# Antibody variants against a CooT family nickel-binding protein

The target is a CooT family nickel-binding protein from Thermoplasmata.

Target sequence: MCEFTVYVDGHEDSDIVATSVIKTVVKPDCIVLMNTAGKVVKVPNARITKVDTIMTELILETCEA

Starting antibody Fv, with heavy (H:) and light (L:) chains each numbered sequentially and target residues left unprefixed: VH: QVQLVQSGAEVKKPGSSVKVSCKASGGSINEFIISWVRQAPGQGLEWMGWIDPGYWLENYAQKFQGRVIITADESSNTAYMELNSLKSEDTAVYYCAKNGSEYDPRVVIIYTGILDIWGQGTMVTVSS VL: DIVLTQTPLSLPVSLGDQASISCRSSQSVLYSNGYSYLHWYLQKPGQSPKLLIYKTSDRFSGVPDRFSGSGSGTDFTLKISRVEAEDLGVYFCSQDSFDSPATFGAGTKLELK

The two are predicted to dock like this:
């Protein structure tokens, strides 16, 4: 199972907002992440800027509304 | 304040299905997650699943996967739980409940095991 | 799944007594952020469960300070310093750990002697 590490506005360990992510829902005003245990993290006003399937990483970027 | 009001009691035969409604007021159902929990007579609580209607996201406990369908209708501000292929051991009170959340500077974390607002419950009796 | 074992299953008390209810988990419910995701609900007769305590020791809004929670890892306790009539009912612990689905204990019935 591909389990992604998700970063917001950077790629450092301190930029991680979720790990073990198996589902991602993209909406115009929010990105929703779900991990292997069904925990949900929502990132308001964000977009995906990079998907790396080799490193199993998602990079998100926020845009202040 | 958010309130959750459920549909009335039902009596069902084995092999049939039941669909319980959970109408929200005091807020849009699209803004929160609704969980479903059941309680057999004289027994404890059992988590069934949840829905996040605003994001078309749902999750089911493994025990109920394939038998339960959790849906929502924004226009009526109502969540639904449908349980198929009913058995006598499905006799229980079925509750809907709103999940709690914690706010971090960049994100909103949803606690799937913290249920802060509950519906009144719906008794479903399965008898042959 | 994480199994929660509550003791006792029935707790007879007199009003004004201190009450103590135990919840033991089959695995740690401690998350890497330092919190143990162990919660307590009260179900009064004929009512829905209501949240009392979350994350081991945090009281939910409106819950009297005679309720307190403590514990770590696998062993958790709910205490009521002076039992009042409105405290009677069934107490459930629950867990929402990172790596497993939410589960509930079987309940402890707090009742008058």
């Amino acid at each position: 199972m591909c389990e992604f590490t998700v970063y917001v506005d950077g790629h450092e360990d301190s930029d991680i907002v979720a790990t073990s992510v198996i589902k991602t829902v993209v909406k115009p005003d929010c990105i929703v992440l779900m991990n292997t245990a069904g925990k949900v993290v929502k990132v308001p006003n964000a977009r995906i800027t990079k998907v790396d399937t080799i490193m199993t990483e998602l990079i998100l970027e926020t845009c202040e509304a | 304040q958010v309130q959750l009001v459920q549909s009335g009691a039902e009596v069902k035969k084995p092999g049939s299905s039941v669909k319980v409604s959970c109408k929200a007021s005091g807020g849009s159902i699209n803004e929160f997650i609704i969980s479903w929990v059941r309680q057999a007579p004289g027994q404890g609580l059992e988590w069934m699943g949840w829905i996040d209607p605003g994001y078309w996201l749902e999750n089911y406990a493994q025990k109920f996967q394939g038998r339960v369908i959790i849906t929502a209708d924004e226009s009526s501000n109502t969540a639904y739980m449908e349980l198929n292929s009913l058995k006598s051991e499905d006799t229980a009170v079925y509750y809907c409940a709103k999940n709690g959340s914690e706010y971090d500077p960049r994100v909103v974390i949803i606690y799937t095991g913290i249920l802060d607002i509950w519906g009144q419950g719906t008794m479903v009796t399965v008898s042959s | 799944d994480i199994v929660l074992t509550q003791t006792p299953l029935s707790l007879p008390v007199s009003l004004g007594d201190q009450a103590s209810i135990s919840c033991r988990s089959s695995q740690s419910v401690l998350y890497s952020n330092g919190y143990s995701y162990l919660h307590w609900y009260l179900q009064k007769p004929g009512q829905s469960p209501k949240l009392l305590i979350y994350k081991t020791s945090d009281r939910f809004s409106g819950v009297p300070d005679r309720f307190s929670g403590s514990g770590s890892g696998t062993d958790f306790t709910l205490k009521i310093s002076r039992v009042e009539a409105e405290d009677l009912g069934v107490y459930f612990c629950s867990q929402d750990s990172f790596d497993s689905p939410a589960t509930f204990g079987a309940g402890t019935k707090l009742e008058l002697k």

All structures and binding effects here are computed rather than measured, and they may be mistaken.

## The heavy-chain loops and the edge of CDR-L3

The first variant is H:D52E, at a CDR-H2 aspartate that forms a salt bridge with the target's K42. Bottom line on H:D52E: predicted binding is about the same. The longer glutamate finds no lasting partner, but H:Y55 gains a hydrogen bond to K42 and the CDR-H3 contacts shift, which may compensate. The starting design remains the incumbent, the best so far on which each variant is built.

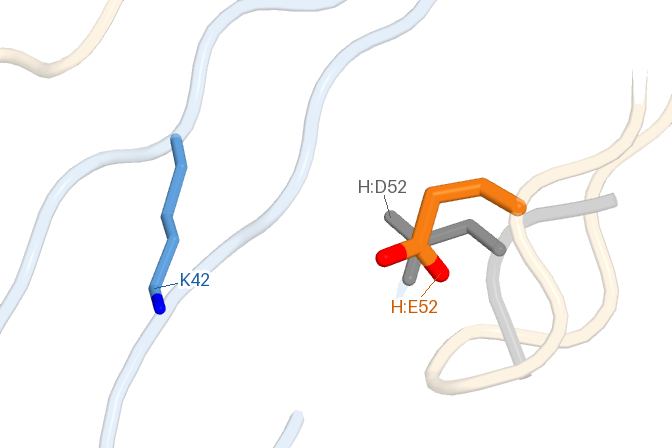
H:D52E beside K42, with the old side chain in gray, the new one in orange and target residues in blue. Throughout, dashed lines are the polar contacts of just the one model drawn; some don't hold up in repeat predictions, and the text doesn't count them.

H:V108I enlarges a CDR-H3 valine whose backbone hydrogen-bonds to that of K42. Judged against the incumbent, it confers no real change in predicted binding. The isoleucine rests against P44 and the hydrogen bond disappears, apparently an even trade. The valine stays.

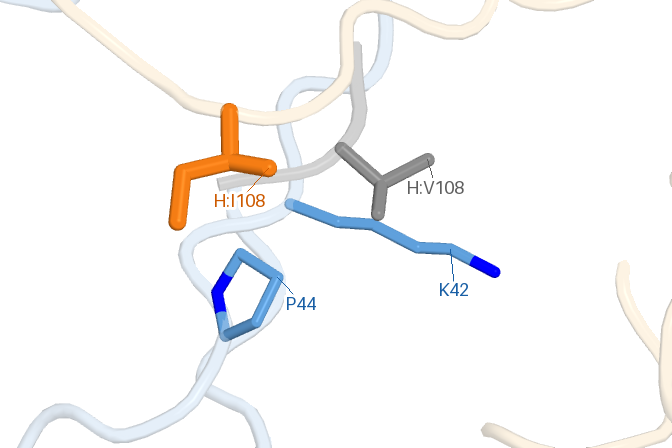
H:V108I with K42 and P44, the old binder overlaid on the new pose.

Next comes H:I33N + L:F98Y + L:D99I + L:S100M. In CDR-H1, H:I33 lies against V40; in CDR-L3, L:F98 leans on K39, while L:D99 and L:S100 graze A37. Following these replacements, the binder is expected to hold the target less tightly. The model cannot place it reliably, so there are no new contacts to read. Losing the hydrophobic contact with V40 could matter, but no single replacement can be blamed, and the set is dropped.

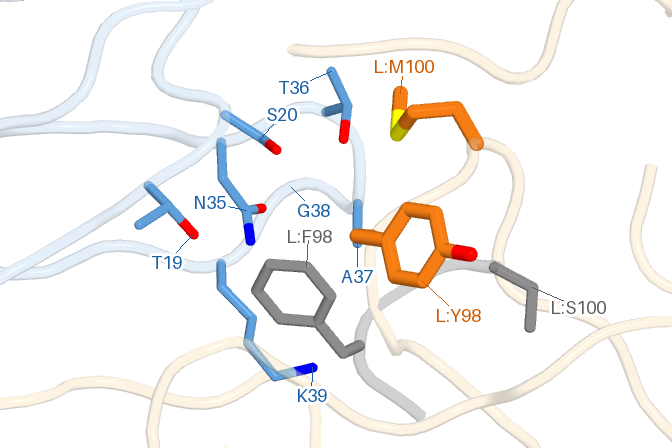
L:F98Y and L:S100M near T19, S20 and the stretch from N35 to K39.

H:V107S puts a small polar residue where a CDR-H3 valine touches V17 and V41. The prediction: essentially no change in binding. Serine only brushes V17, but H:I109 takes over both target valines, suggesting that this loop can cover the patch in more than one way. The incumbent stands.

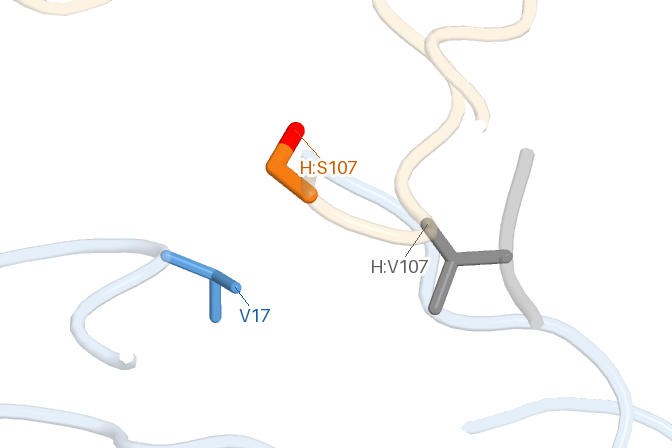
H:V107S near V17, with the old binder superimposed on the new pose.

L:D99N removes the charge from the CDR-L3 aspartate that skims A37. Bottom line: modelled binding is largely unaffected. Asparagine stays just as peripheral, so the charge probably contributes little, and in CDR-H3 the contact with V41 passes from H:V107 to H:V108. The replacement is not kept.

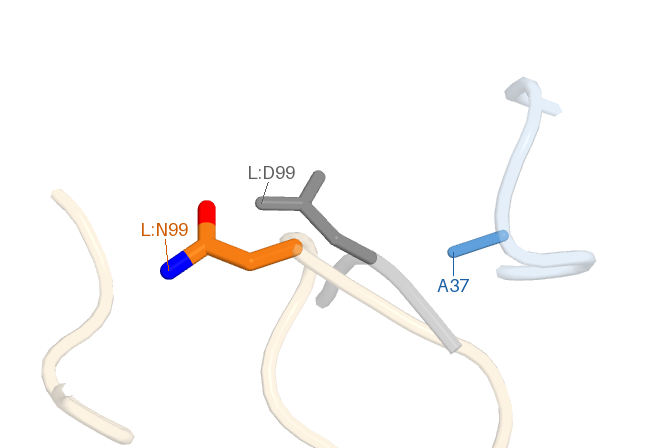
L:D99N next to A37.

H:Y55R replaces a CDR-H2 tyrosine nestled among V25, K27, C30, V32 and K42. Against the incumbent, it confers diminished binding in the prediction. No trustworthy pose emerges, but the chemistry suggests a reason: a ring suits these nonpolar residues and lysine stems, whereas arginine brings positive charge close to the lysine tips. Tyrosine stays.

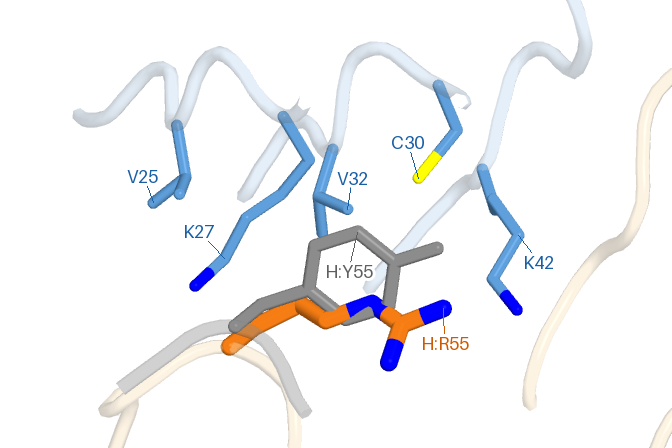
H:Y55R with V25, K27, C30, V32 and K42.

## The light chain around T19 and K39

L:F98Y, now on its own, adds a hydroxyl to the ring that leans on K39. Following it, the binder is predicted to bind more tightly. Tyrosine keeps K39, also lies against T19 and N35, and hydrogen-bonds to the T19 backbone, while its own backbone bonds to N35. This fuller seating plausibly explains the gain, and suggests that the earlier combined variant suffered from its other replacements. This variant becomes the incumbent.

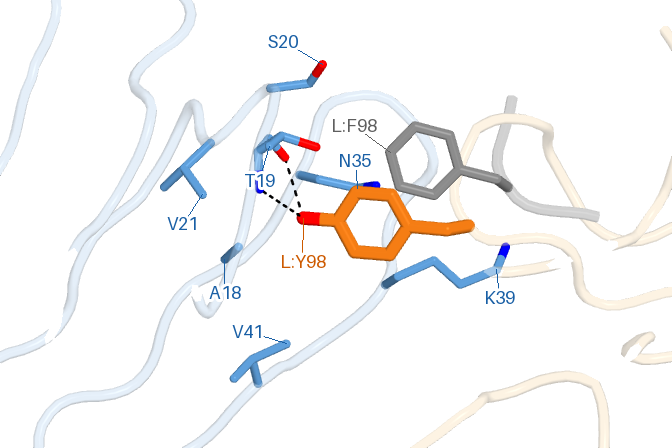
L:F98Y among A18, T19, S20, V21, N35, K39 and V41.

L:G34F installs a ring at a CDR-L1 glycine that has no consistent contact with the target. The modelled result: a better binder. Phenylalanine settles against V17, A18 and T19, probably burying a mostly nonpolar stretch of loop that glycine could not reach. It joins L:Y98 in the incumbent.

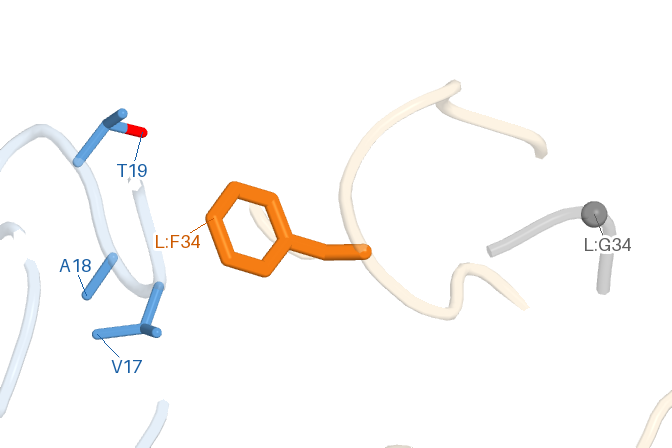
L:G34F with V17, A18 and T19, the old binder overlaid on the new pose.

L:Y98L swaps the tyrosine touching T19, N35 and K39 for a branched aliphatic residue. Bottom line: much poorer predicted binding. Leucine retains K39 and the backbone bond to N35, but loses the packing against N35 and all contact with T19. Hydrophobicity alone seems no substitute for a broad, flat ring, and tyrosine stays.

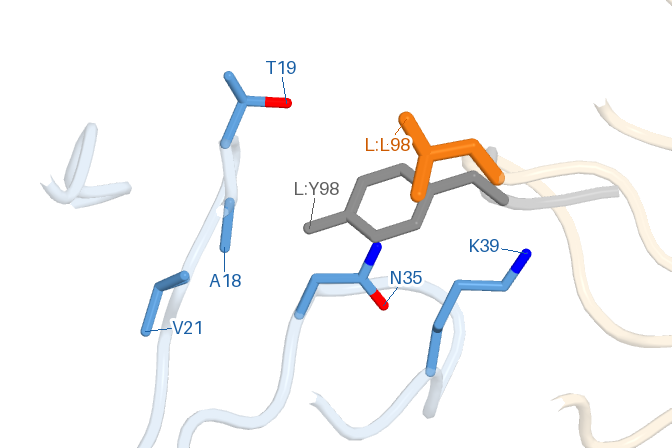
L:Y98L near A18, T19, V21, N35 and K39.

H:G54W + H:E58Q + H:R106M + L:Y98N spans both chains. In CDR-H2, H:G54 grazes K27 and H:E58 grazes K23 and M34. In CDR-H3, H:R106 touches V17 and bonds to the I16 backbone, while L:Y98 sits against T19, N35 and K39. Judged against the incumbent, the set confers greatly diminished binding in the model.

H:W54 gains a backbone hydrogen bond to K27 and H:Q58 stays marginal, but H:M106 disengages and H:I33 loses V40. L:N98 hydrogen-bonds to N35 while giving up the ring's packing. That last loss echoes the leucine variant, though the other replacements may share responsibility. None is retained.

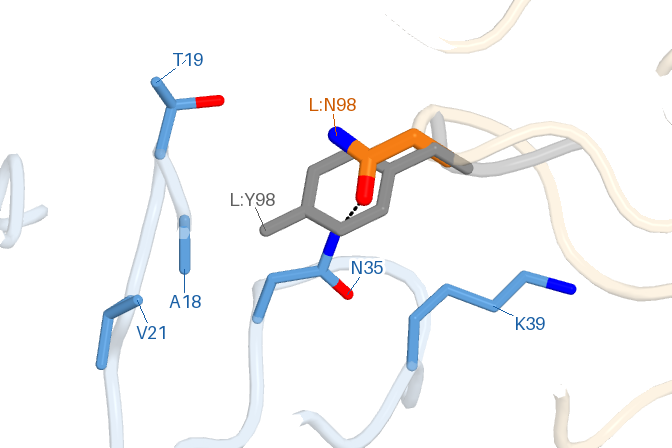
The L:Y98N replacement with A18, T19, V21, N35 and K39.

L:Y98M offers a long, flexible side chain to the same site between T19, N35 and K39. With it, the binder is expected to bind less tightly. Like leucine, methionine keeps K39 and the backbone bond to N35 but misses T19. The setback is smaller, perhaps because methionine adapts better or because H:V107 picks up V43. The incumbent is unchanged.

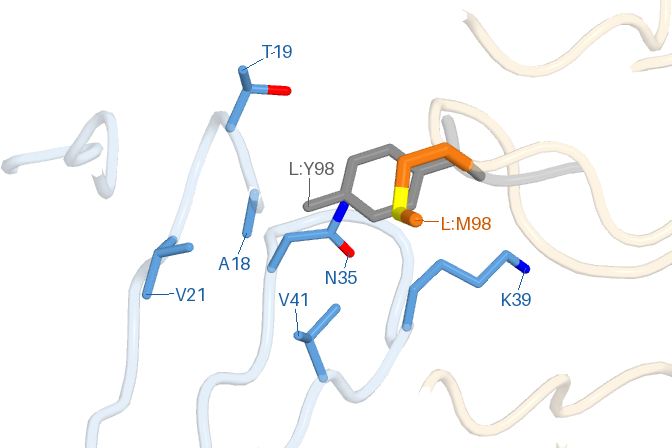
L:Y98M amid A18, T19, V21, N35, K39 and V41.

## CDR-H3 and the neighboring light-chain loops

In H:I109V + H:G113D + H:D116S + L:N33R, only the first position already engages the target, through a bond between its backbone and that of K42. The other two CDR-H3 residues and the CDR-L1 asparagine have no persistent contacts. The computed outcome: a better binder.

H:V109 preserves the backbone bond and H:S116 remains uninvolved. H:D113 forms a salt bridge with K39, while L:R33 forms one with D13, bonds to its backbone and lies along I16. H:Y111 also gains a hydrogen bond to K42. The new charge pairs are an appealing explanation, but no variant isolates them. All four replacements enter the incumbent.

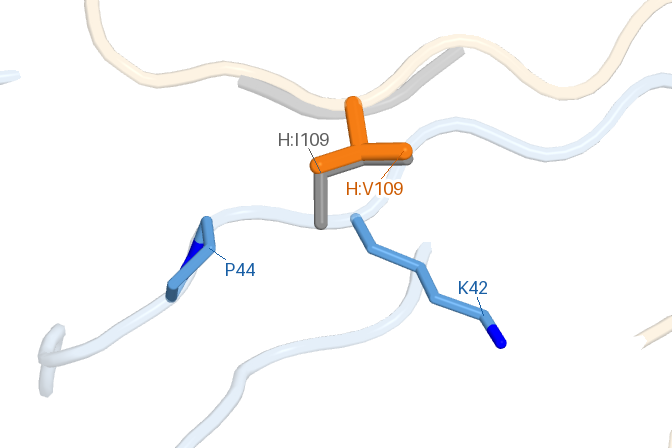
The H:I109V replacement beside K42 and P44.

L:S100A removes the hydroxyl from a CDR-L3 serine whose backbone now hydrogen-bonds to K39. Bottom line: binding is predicted to be about the same. Alanine makes the same bond, as one would expect when the main chain does the work. Serine is kept.

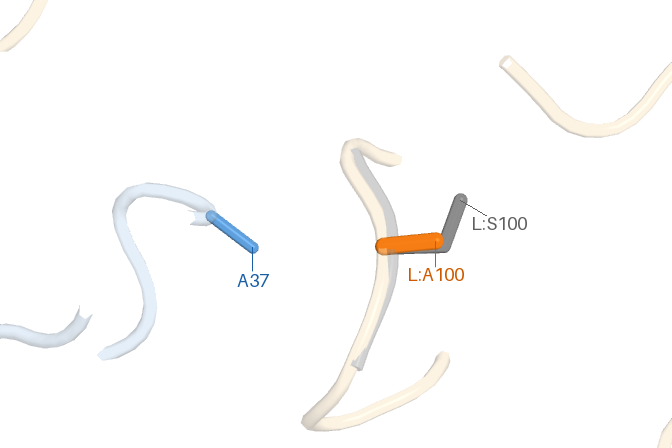
L:S100A close to A37.

H:V108I returns in this new setting, where the valine touches V17 and V41. Against the incumbent, it confers no appreciable change in modelled binding. Isoleucine holds V17 and exchanges V41 for V43, so the extra carbon seems to move the hydrophobic contact without improving it. Valine stays again.

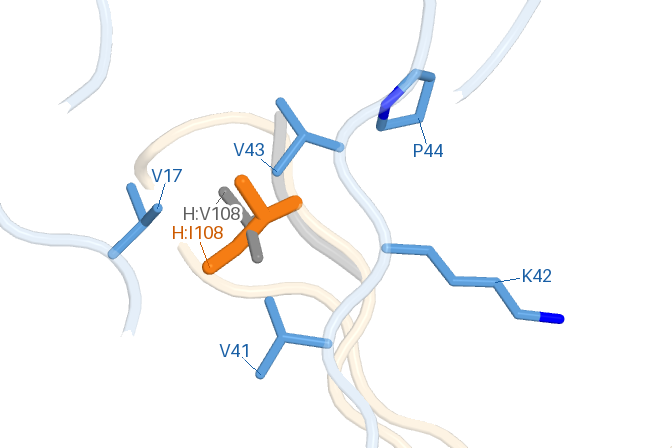
H:V108I with V17, V41, K42, V43 and P44.

## CDR-H2 and CDR-L3

H:N59K lengthens and charges a CDR-H2 asparagine that rests against M34. Following it, the binder is predicted to bind far less tightly. Lysine contacts G38 instead of M34, H:Y55 loses C30, and L:R33 loses its salt bridge with D13. A long, charged side chain may fit poorly here and disturb the wider pose. The variant is set aside.

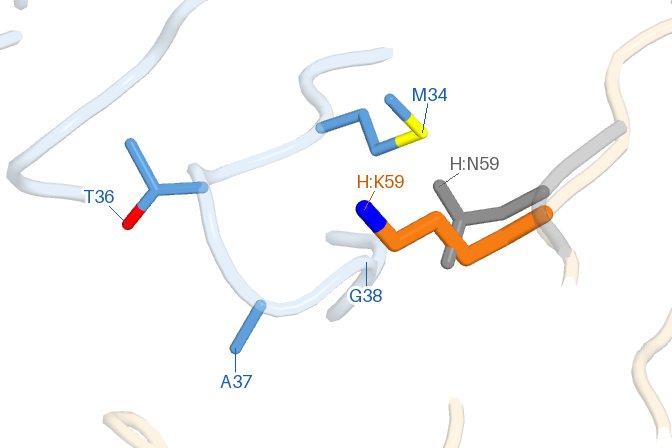
H:N59K near M34, T36, A37 and G38.

L:Y98F restores the original ring, removing the hydroxyl from the tyrosine that bonds to T19 and touches N35 and K39. The prediction: little or no change in binding. Phenylalanine loses T19 but lies against A18, N35, K39 and V41 and keeps the backbone bond to N35, while L:F34 gains I16. Tyrosine was favored earlier, so the hydroxyl's value seems to depend on its surroundings; here the ring seats well without it. The incumbent keeps tyrosine.

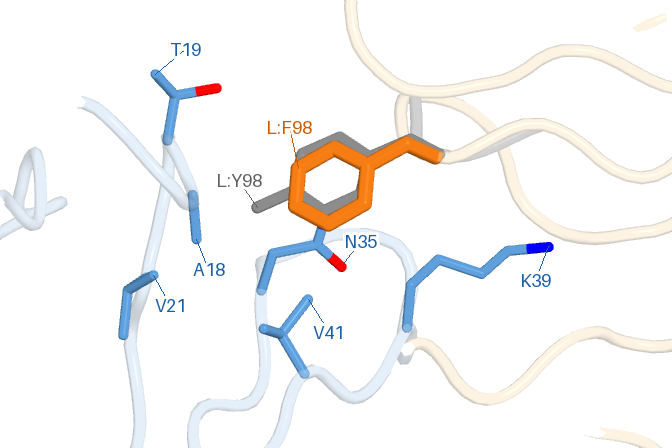
L:Y98F among A18, T19, V21, N35, K39 and V41.

H:G54F adds a ring at the CDR-H2 glycine that skims K27. Bottom line: computed binding is roughly unaffected. Phenylalanine hardly engages K27 either, so its bulk seems to find little to cover. H:D52 loses its salt bridge with K42, again without an evident penalty. Glycine stays.

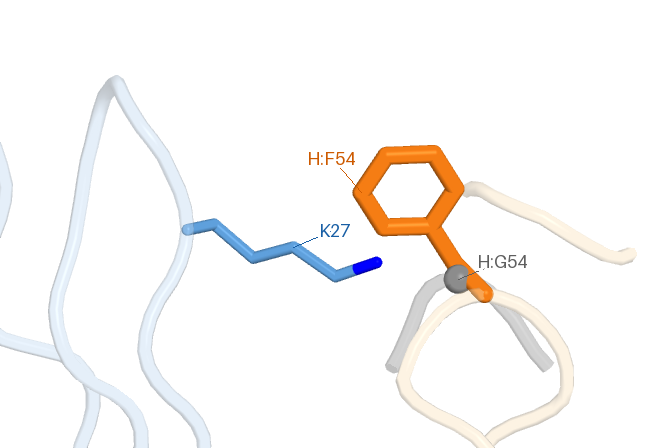
H:G54F beside K27.

L:Y98V puts a short, branched side chain in place of the ring contacting T19, N35 and K39. Judged against the incumbent, it confers sharply diminished binding in the prediction. Only the backbone bond to N35 survives at this position. L:Y35 picks up K39, but L:R33 loses both D13 and I16, suggesting that valine underfills the site and unsettles CDR-L1 as well. It is not adopted.

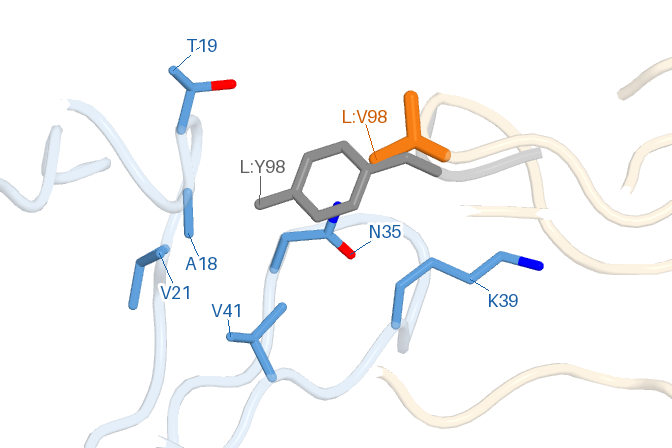
L:Y98V with A18, T19, V21, N35, K39 and V41.

## What this target wants

The best design overall carries H:I109V + H:G113D + H:D116S + L:N33R + L:G34F + L:F98Y. It is predicted to bind far better than the start, with moderate confidence in the modelled interface.

Final sequences: VH: QVQLVQSGAEVKKPGSSVKVSCKASGGSINEFIISWVRQAPGQGLEWMGWIDPGYWLENYAQKFQGRVIITADESSNTAYMELNSLKSEDTAVYYCAKNGSEYDPRVVVIYTDILSIWGQGTMVTVSS VL: DIVLTQTPLSLPVSLGDQASISCRSSQSVLYSRFYSYLHWYLQKPGQSPKLLIYKTSDRFSGVPDRFSGSGSGTDFTLKISRVEAEDLGVYFCSQDSYDSPATFGAGTKLELK

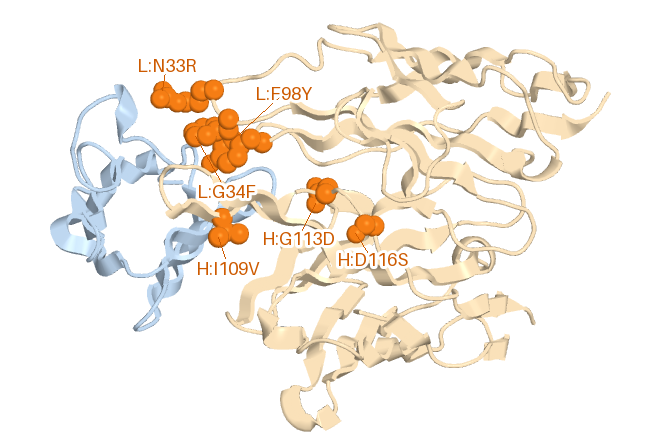
The final complex, with the target in pale blue, the binder in pale orange and side chains that differ from the start as orange spheres.

The predictions favor rings at three places. L:98, beside N35 and K39, does best with tyrosine, or with phenylalanine once the later replacements are present. L:34 benefits from phenylalanine over V17, A18 and T19. H:55 prefers its tyrosine to arginine against V25, V32 and the neighboring lysines.

Between these anchors, H:V109 and H:Y111 pair their backbones with K42 and V40, H:V108 covers V17 and V41, H:I33 meets V40, and H:W50 and the compact, neutral H:N59 cover M34. The favored design also matches charges, with H:D113 and L:D96 at K39 and L:R33 at D13, although their separate contributions are untested. The salt bridge from H:D52 to K42 appears dispensable.

The predictions argue against leucine, methionine or valine at L:98, arginine at H:55 and lysine at H:59. Extra bulk at H:54 or H:108, and small changes at L:99 or L:100, offer no expected gain.